Side-chain replacements in a minibinder against an MD-2-related lipid-recognition protein

The starting design was a 69-residue helical minibinder, modelled against strands and loops of an MD-2-related lipid-recognition domain-containing protein from Streptomycetaceae. All structures and binding effects were computed, and none was measured experimentally.

Target sequence, possibly one domain of the protein: MAITWTNAGSSDHLKVSDVSFDPQTPVKGKDLTVTLTGTLNTDVTSGEARSTLKYGIITVLKQNEPLDAAAAGPYAPQIVIPIPADSPSGSYMGSVGLTDQNDQEIACINLSLSLS

Starting binder sequence: SHALLVRGVVEQVREIERKRAAGEISDAQYRQRVRALAQQLERLFEPLGMADNPELRAIYERYKDYINQ

Predicted complex (target, then binder):
Amino acid sequence: MAITWTNAGSSDHLKVSDVSFDPQTPVKGKDLTVTLTGTLNTDVTSGEARSTLKYGIITVLKQNEPLDAAAAGPYAPQIVIPIPADSPSGSYMGSVGLTDQNDQEIACINLSLSLS
Amino acid sequence: SHALLVRGVVEQVREIERKRAAGEISDAQYRQRVRALAQQLERLFEPLGMADNPELRAIYERYKDYINQ
């Protein structure tokens, strides 16, 4: 099943043009790499990438990773979401949010995936 | 099996109870949240074969009466 995504951001510093996934189909026990491709409208000196994954109303992943500095212009940050081998099969809803040094939104996407 | 889901449920219970004890949620919000949790567990037991998980069973038994309130 292909992963789907929607842009959930507002007033974002990153104008997201595409979101890609590796692997393209999520696999139990294999990390999922999410790449947000776009154009930054301002410099980022530091920040955070926050990832969540929910199974129904149950949050099964909640992580926070630092972001490296990046100059305005083309920008394609990668966020790694671990998928444990013992994850239950079924539908998951996810969110990836990036914030800068001023706690302002760089990007926010929602994603939907299934594990077999 | 399903350690990820079990951990998620346990953490959600801890957070709900912490907020109640701290006065951060109302009695109505507490009842709504524990009812939703019990309903989700009730729907998951058969499809996921989780009747064998004693921790999830204990959580369900703790909150199941909220479903009919």

From the binder's first helix, Leu4 lay against target Val60 and Pro84, Leu5 against target Tyr55 and Ile58, and Val9 against target Ile58. Binder His2 rested on target Pro88, and the backbone of binder Ala3 hydrogen-bonded to target Asp86. From the second helix, Gln40 covered target Gly56, Ile57 and Ile58 and hydrogen-bonded to the target backbone at Tyr55 and Ile57, while binder Leu44 and Leu48 met target Tyr55. Every replacement was made in the binder, starting from the running best.

Trial 1 evaluated Gln12 to Asn, Gln40 to Met and Leu44 to Val, and the result was predicted to bind more loosely than the starting design. No reliable pose emerged. Methionine cannot reproduce the hydrogen bonds of Gln40 to the target backbone, which may have mattered, but the replacements could not be judged separately here.

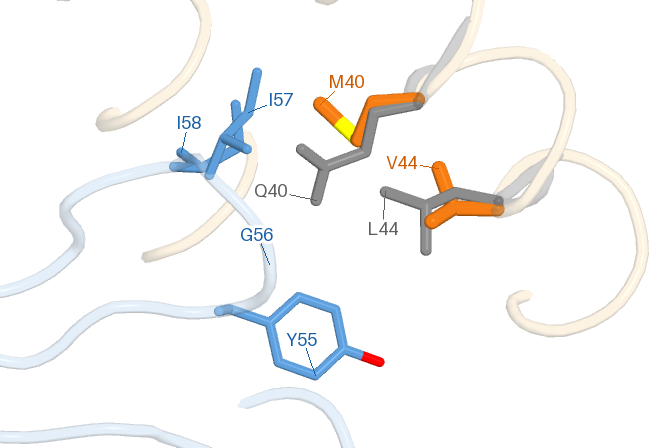
Gln40 to Met and Leu44 to Val are overlaid on the earlier pose near target Tyr55 through Ile58, with old side chains gray, new ones orange and target residues blue. Here and below, any dashes link polar atoms that lie close in one sampled model; the text follows the consensus of the predictions, so the two can differ.

In trial 2, with His2 to Ile, Gln40 to Val and Leu44 to Val, predicted association was about on par with the starting design, which was retained. Val40 lacked the glutamine's hydrogen bonds but touched target Tyr55 and Ile58, and Val44 still reached Tyr55. The backbone bond to target Asp86 moved from binder Ala3 to Ile2, and binder Leu4 lost its packing while Ser1 and Gln12 gained some. These changes may have roughly cancelled.

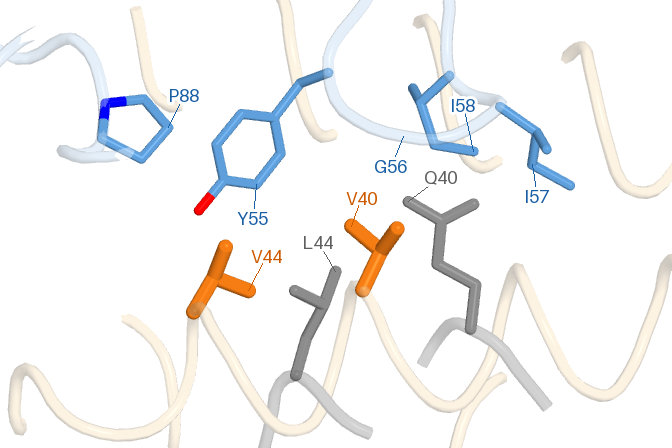
Gln40 to Val and Leu44 to Val are shown with target Tyr55 through Ile58 and Pro88.

In trial 3, the computed effect of Gln40 to Asn on binding was unfavorable. The binder could not be placed with confidence. Asparagine keeps the amide but is one methylene shorter, so it may have fallen short of the target backbone without offering nonpolar contact in exchange.

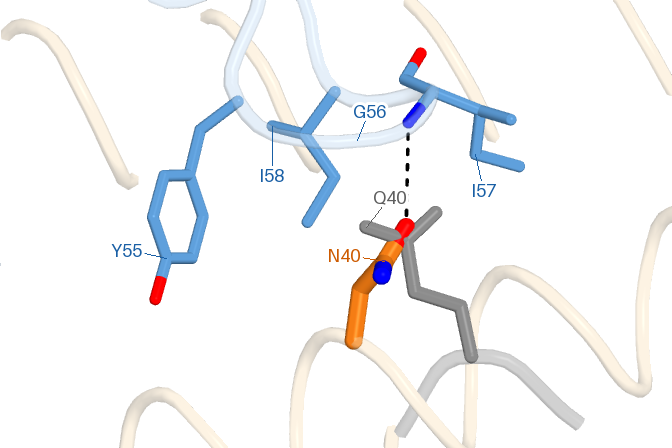
Gln40 to Asn is shown with target Tyr55, Gly56, Ile57 and Ile58.

In trial 4, introducing Arg33 to Gln and Gln40 to Phe was expected to make binding much tighter, and both were carried forward. Phe40 gave up the hydrogen bonds and spread across target Tyr55, Gly56, Ile57 and Ile58. Binder Gln12 settled against target Ile58, while binder Leu4 left target Val60. Position 33 had no stable contact before or after, so a broad ring on a largely nonpolar patch was the likely explanation, although it was not tested alone.

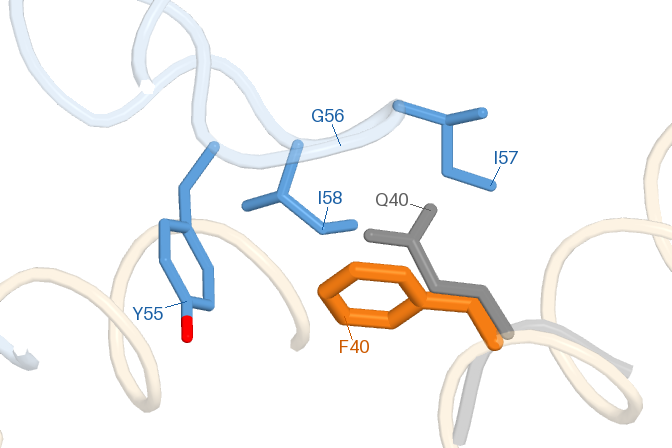
Gln40 to Phe is shown with target Tyr55, Gly56, Ile57 and Ile58.

For Gly8 to Phe and Phe40 to Thr, in trial 5, the prediction was much poorer binding. No dependable complex was obtained. Threonine could cover little of the patch beneath Phe40, and a ring at position 8 may have crowded target Ile58 and Thr59, which glycine had only grazed. Either could have been responsible.

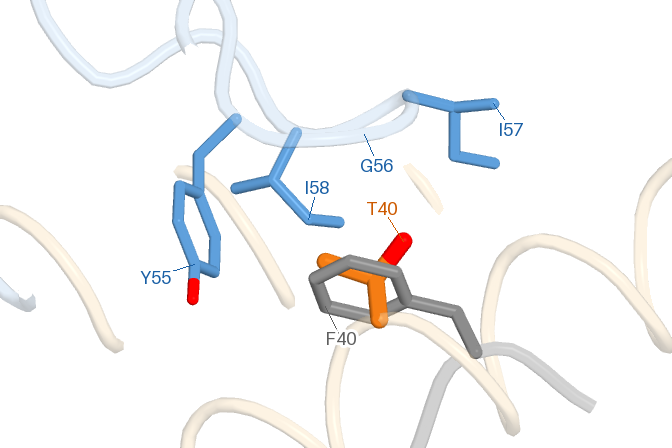
Phe40 to Thr is shown with target Tyr55, Gly56, Ile57 and Ile58.

In trial 6, His2 to Arg, Gln12 to His and Leu41 to Ile were predicted to reduce affinity relative to the running best. His2 had hydrogen-bonded to the backbone of target Asp86 and rested on target Pro88, whereas Arg2 scarcely reached Asp86. The Ala3 bond to target Asp86 and the Leu4 contact with target Pro84 also disappeared. His12 met target Ile57 and Ile58, and position 41 remained without stable contact, so loosening at the binder's N-terminus was a plausible cause.

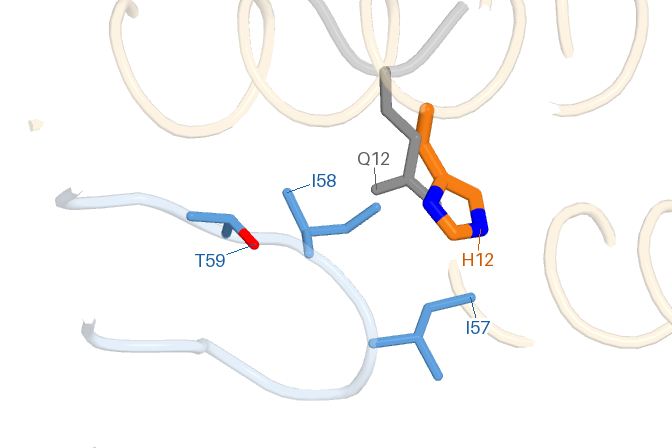
Gln12 to His is shown with target Ile57, Ile58 and Thr59.

Trial 7 evaluated His2 to Glu, Arg7 to Ile and Leu37 to Phe, giving a far looser predicted binder than the running best. Its placement was uncertain. Arg7 and Leu37 had made only marginal contact. Adding a carboxylate near target Asp86 while removing a positive charge may have caused repulsion, though this was not isolated.

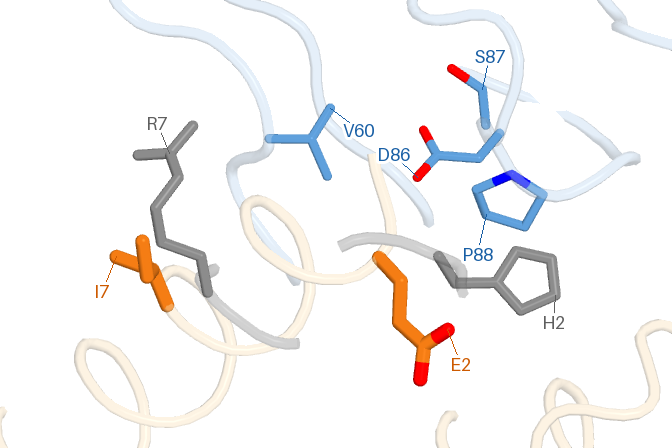
His2 to Glu and Arg7 to Ile are shown with target Val60, Asp86, Ser87 and Pro88.

In trial 8, with Leu5 to Ile and Leu48 to Trp, modelled association was strongly disfavored relative to the running best. No clear binding mode remained. Leu5 had nestled among target Tyr55, Ile58, Val60 and Pro88, and binder Leu48 had shared Tyr55 and Pro88. Branching nearer the backbone at position 5, or a bulky indole at position 48, may have disrupted this cluster.

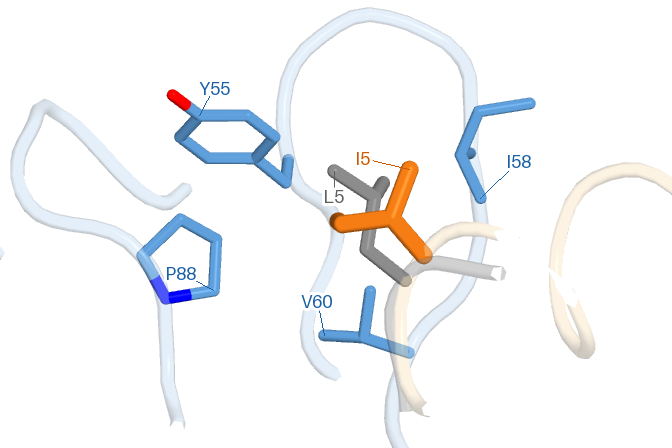
Leu5 to Ile is shown with target Tyr55, Ile58, Val60 and Pro88.

In trial 9, the computed effect of Leu4 to Tyr, Pro47 to Arg and Asn53 to Asp on binding was favorable, and all three were kept. Whereas Leu4 had lain against target Pro84 alone, Tyr4 also reached target Val60 and Ser87, and its backbone bonded to target Asp86. Binder Gln12 gained a hydrogen bond to the backbone of target Ile57, although binder Phe40, Leu44 and Leu48 lost packing with target Gly56, Tyr55 and Pro88, respectively. Positions 47 and 53 of the binder never engaged the target steadily, which pointed to the tyrosine without proving its role.

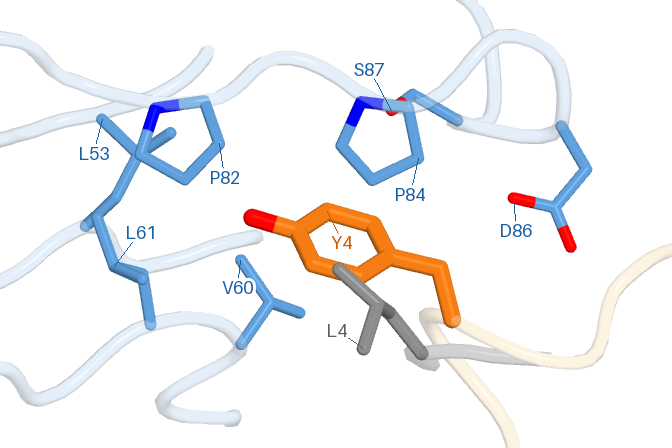
Leu4 to Tyr is shown with target residues including Val60, Pro84, Asp86 and Ser87.

In trial 10, introducing Leu48 to Met was expected to tighten binding, and this variant became the running best. Leucine had touched target Tyr55, whereas methionine touched target Pro88. A flexible, unbranched nonpolar chain may have fitted this edge of the interface more easily.

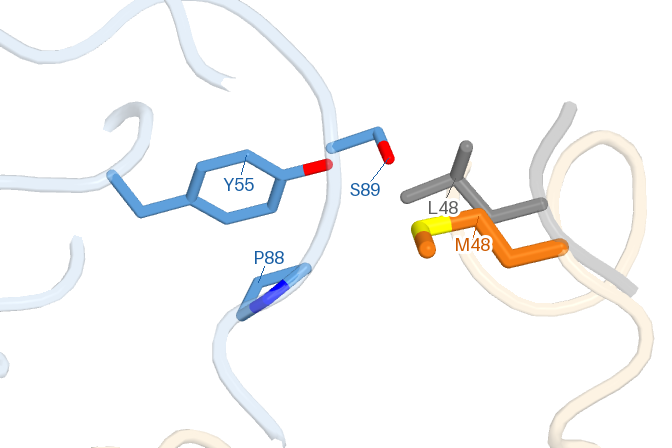
Leu48 to Met is shown with target Tyr55, Pro88 and Ser89.

For Leu37 to Gln and Phe40 to Leu, in trial 11, the prediction was much poorer binding. The pose was unresolved. Leucine presumably could not match the ring's coverage of target Tyr55, Ile57 and Ile58, although placing polar Gln37 near the same isoleucines may have contributed.

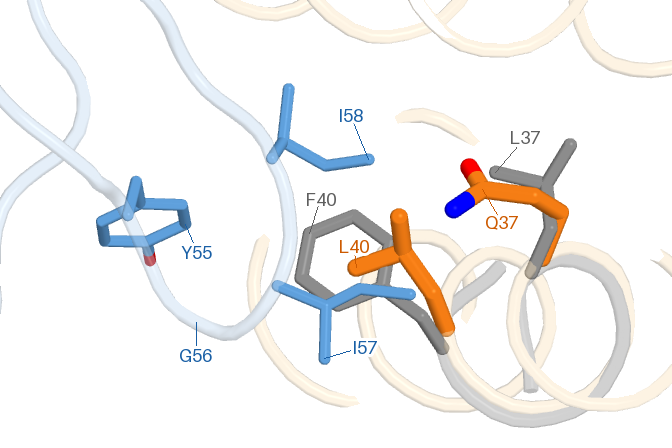
Phe40 to Leu and Leu37 to Gln are overlaid on the earlier pose near target Tyr55 through Ile58.

In trial 12, Ala3 to Arg and Ala36 to Gly were predicted to reduce affinity greatly. Arg3 kept the backbone bond to target Asp86, and Gly36, like alanine, only brushed target Ile57, so the contacts did not explain the loss. Glycine may have destabilized the second helix.

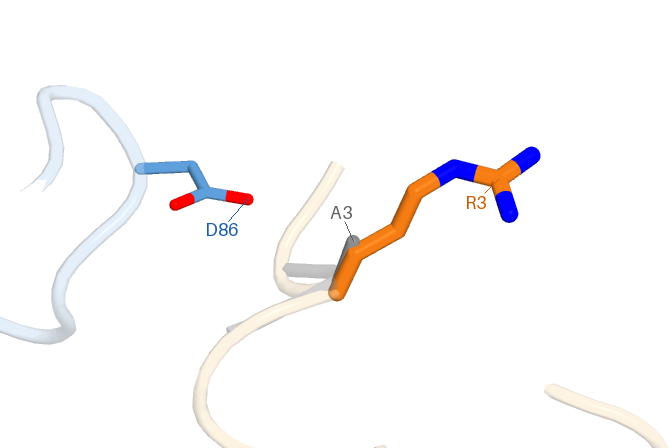
Ala3 to Arg is shown with target Asp86.

Trial 13 evaluated Tyr4 to Leu and Gly8 to Asn, and the result was modelled as a far looser binder. It had no trustworthy pose. In the running best, Tyr4 by now hydrogen-bonded to the backbone of target Val60 in addition to its packing, which a leucine side chain cannot do. Asn8 may also have been too large or polar beside the target strand.

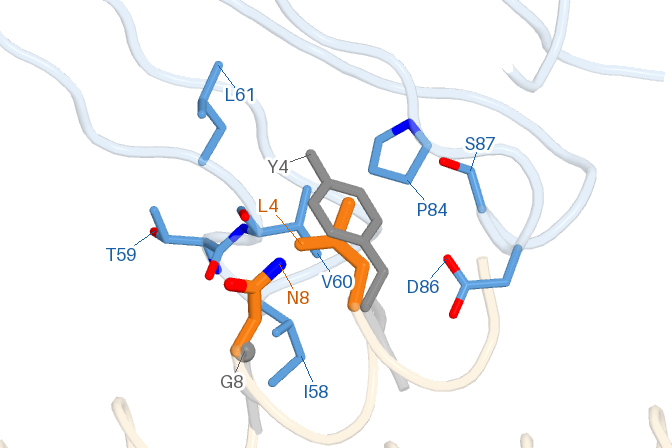
Tyr4 to Leu and Gly8 to Asn are overlaid on the earlier pose near target Ile58 through Leu61, Pro84, Asp86 and Ser87.

In trial 14, with Tyr4 to Glu, predicted association was strongly disfavored. No convincing placement was found. This single replacement showed that position 4 mattered in itself, probably because glutamate removed the ring from target Val60 and Pro84 and brought a negative charge close to target Asp86.

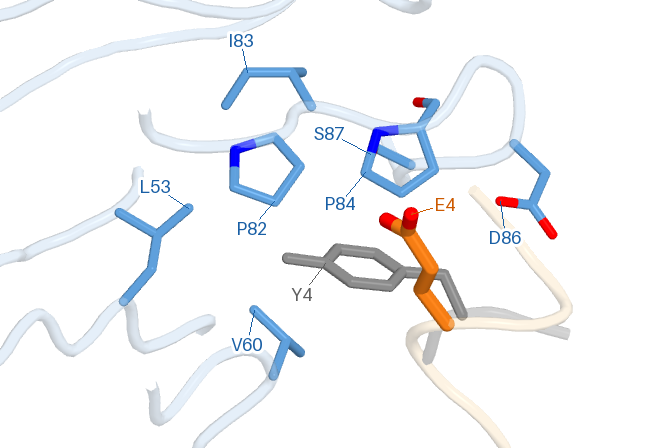
Tyr4 to Glu is overlaid on the earlier pose near target Val60, Pro84, Asp86 and Ser87.

In trial 15, the computed effect of Leu5 to Trp, Gln12 to Asn and Leu44 to Ala on binding was highly unfavorable. The complex was poorly defined. Tryptophan may have overfilled the space among target Tyr55, Ile58 and Pro88, and asparagine may have been too short for the bonds that Gln12 made to the target backbone at Ile57 and Thr59. Binder Leu44 had been only in slight contact.

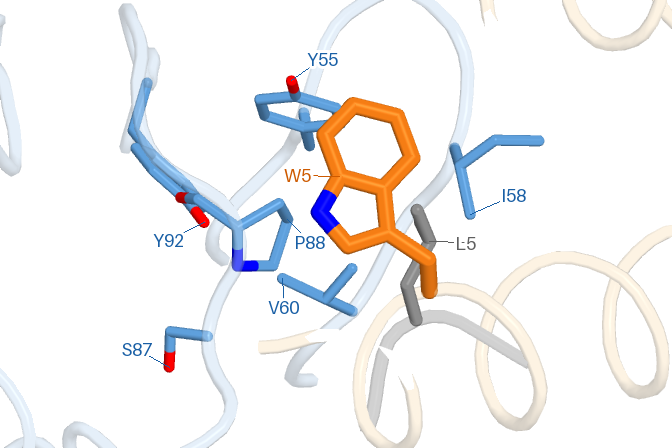
Leu5 to Trp is overlaid on the earlier pose near target Tyr55, Ile58, Val60 and Pro88.

In trial 16, introducing Gln12 to Met was expected to make binding much weaker. Methionine lay against target Ile57 and Ile58 but forfeited the hydrogen bonds to the target backbone at Ile57 and Thr59. Since the two side chains are similar in length, the amide appeared to be worth more here than added nonpolar contact.

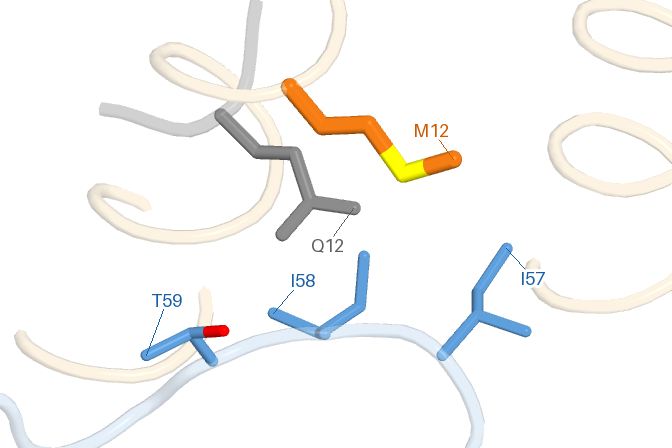
Gln12 to Met is shown with target Ile57, Ile58 and Thr59.

For Ser1 to Ala, Leu5 to Tyr and Ala36 to Asp, in trial 17, the prediction was much poorer binding. The binder could not be positioned reliably. Ser1 had hardly met target Asp86, so likelier causes were an oversized ring in the Leu5 site or a charge beside nonpolar target Ile57.

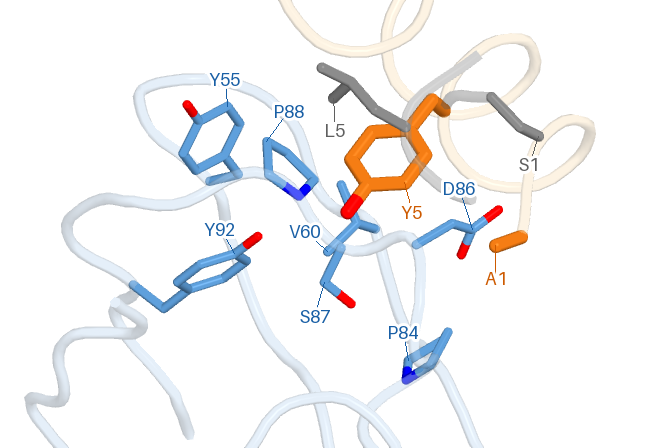
Leu5 to Tyr and Ser1 to Ala are shown with target residues including Tyr55, Val60, Asp86 and Pro88.

In trial 18, Leu5 to Phe, Arg7 to His and Leu37 to Phe were predicted to reduce affinity sharply. The pose was again uncertain. Of the original residues, only Leu5 had been firmly engaged, suggesting a site shaped for leucine. However, position 5 was not changed alone, and Phe37 had also featured in trial 7.

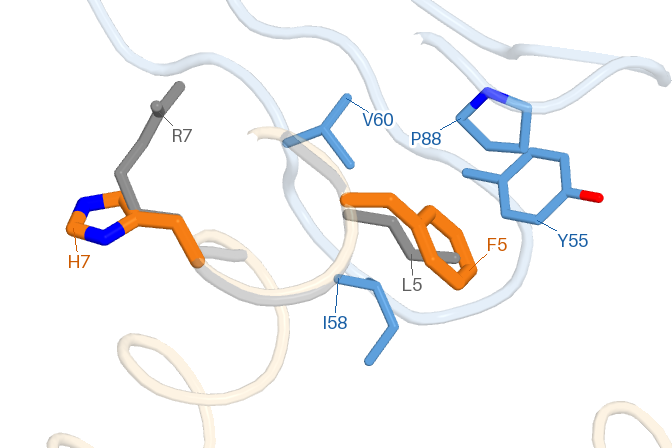
Leu5 to Phe and Arg7 to His are overlaid on the earlier pose near target Tyr55, Ile58, Val60 and Pro88.

Trial 19 evaluated Gly8 to Ala, which gave a tighter predicted binder than the running best and was kept. Glycine had only skimmed target Ile58 and Thr59, whereas the new methyl group met target Val60, although binder Leu5 lost contact with target Ile58. Alanine may have filled a gap too small for phenylalanine or asparagine, and it also favors a helix more than glycine does.

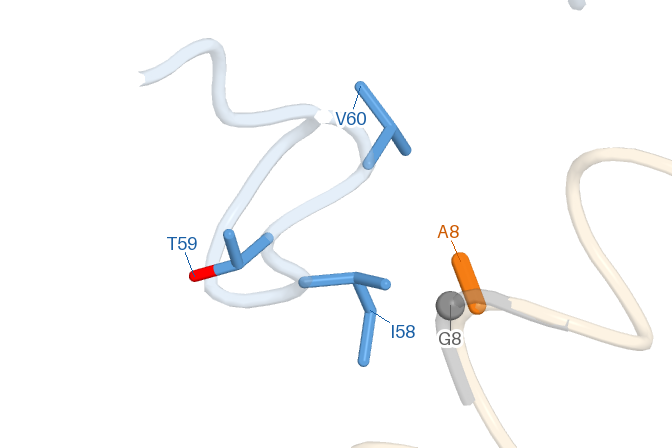
Gly8 to Ala is shown with target Ile58, Thr59 and Val60.

The best design overall came from trial 19 and carried Leu4 to Tyr, Gly8 to Ala, Arg33 to Gln, Gln40 to Phe, Pro47 to Arg, Leu48 to Met and Asn53 to Asp. It was predicted to bind far better than the starting design, with a confidently modelled interface.

Final binder sequence: SHAYLVRAVVEQVREIERKRAAGEISDAQYRQQVRALAQFLERLFERMGMADDPELRAIYERYKDYINQ

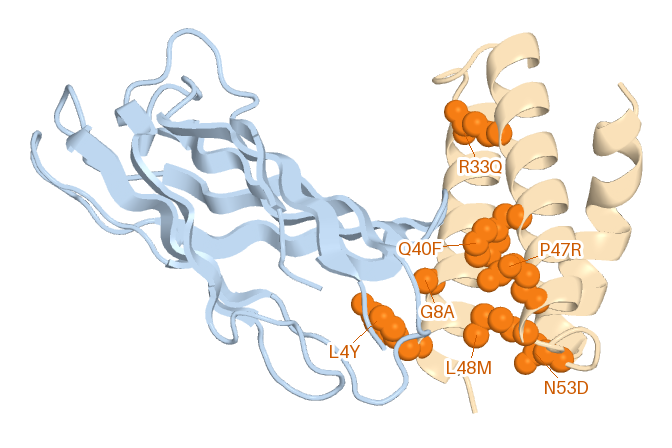
The final complex is shown with the target pale blue, the binder pale orange and side chains that differ from the start as orange spheres.

Taken together, the predictions favored a binder that covered the nonpolar surface of target Tyr55, Ile57, Ile58, Val60, Pro84 and Pro88 while hydrogen-bonding to the adjoining backbone. They favored aromatic residues at binder positions 40 and 4: phenylalanine over target Tyr55, Ile57 and Ile58, and tyrosine spanning target Val60, Pro84 and Ser87. The preferred aliphatic residues were leucine at 5, a small alanine at 8 and flexible methionine at 48, although the last made no steady contact in the final model. Binder Val9 lay against target Ile58 but was never varied. Polar anchoring came from the Gln12 amide and Tyr4 bonding to the target backbone, and from the binder backbone at positions 3 and 4 bonding to target Asp86.

Single replacements argued against glutamate at binder position 4, loss of the amide at 12 and a short amide at 40. Less certainly, because they came with other replacements, the predictions also disfavored aromatic or beta-branched residues at 5, side chains larger than alanine at 8, smaller substitutes for Phe40, tryptophan at 48, glycine or aspartate at 36, and a negative charge at position 2 beside target Asp86.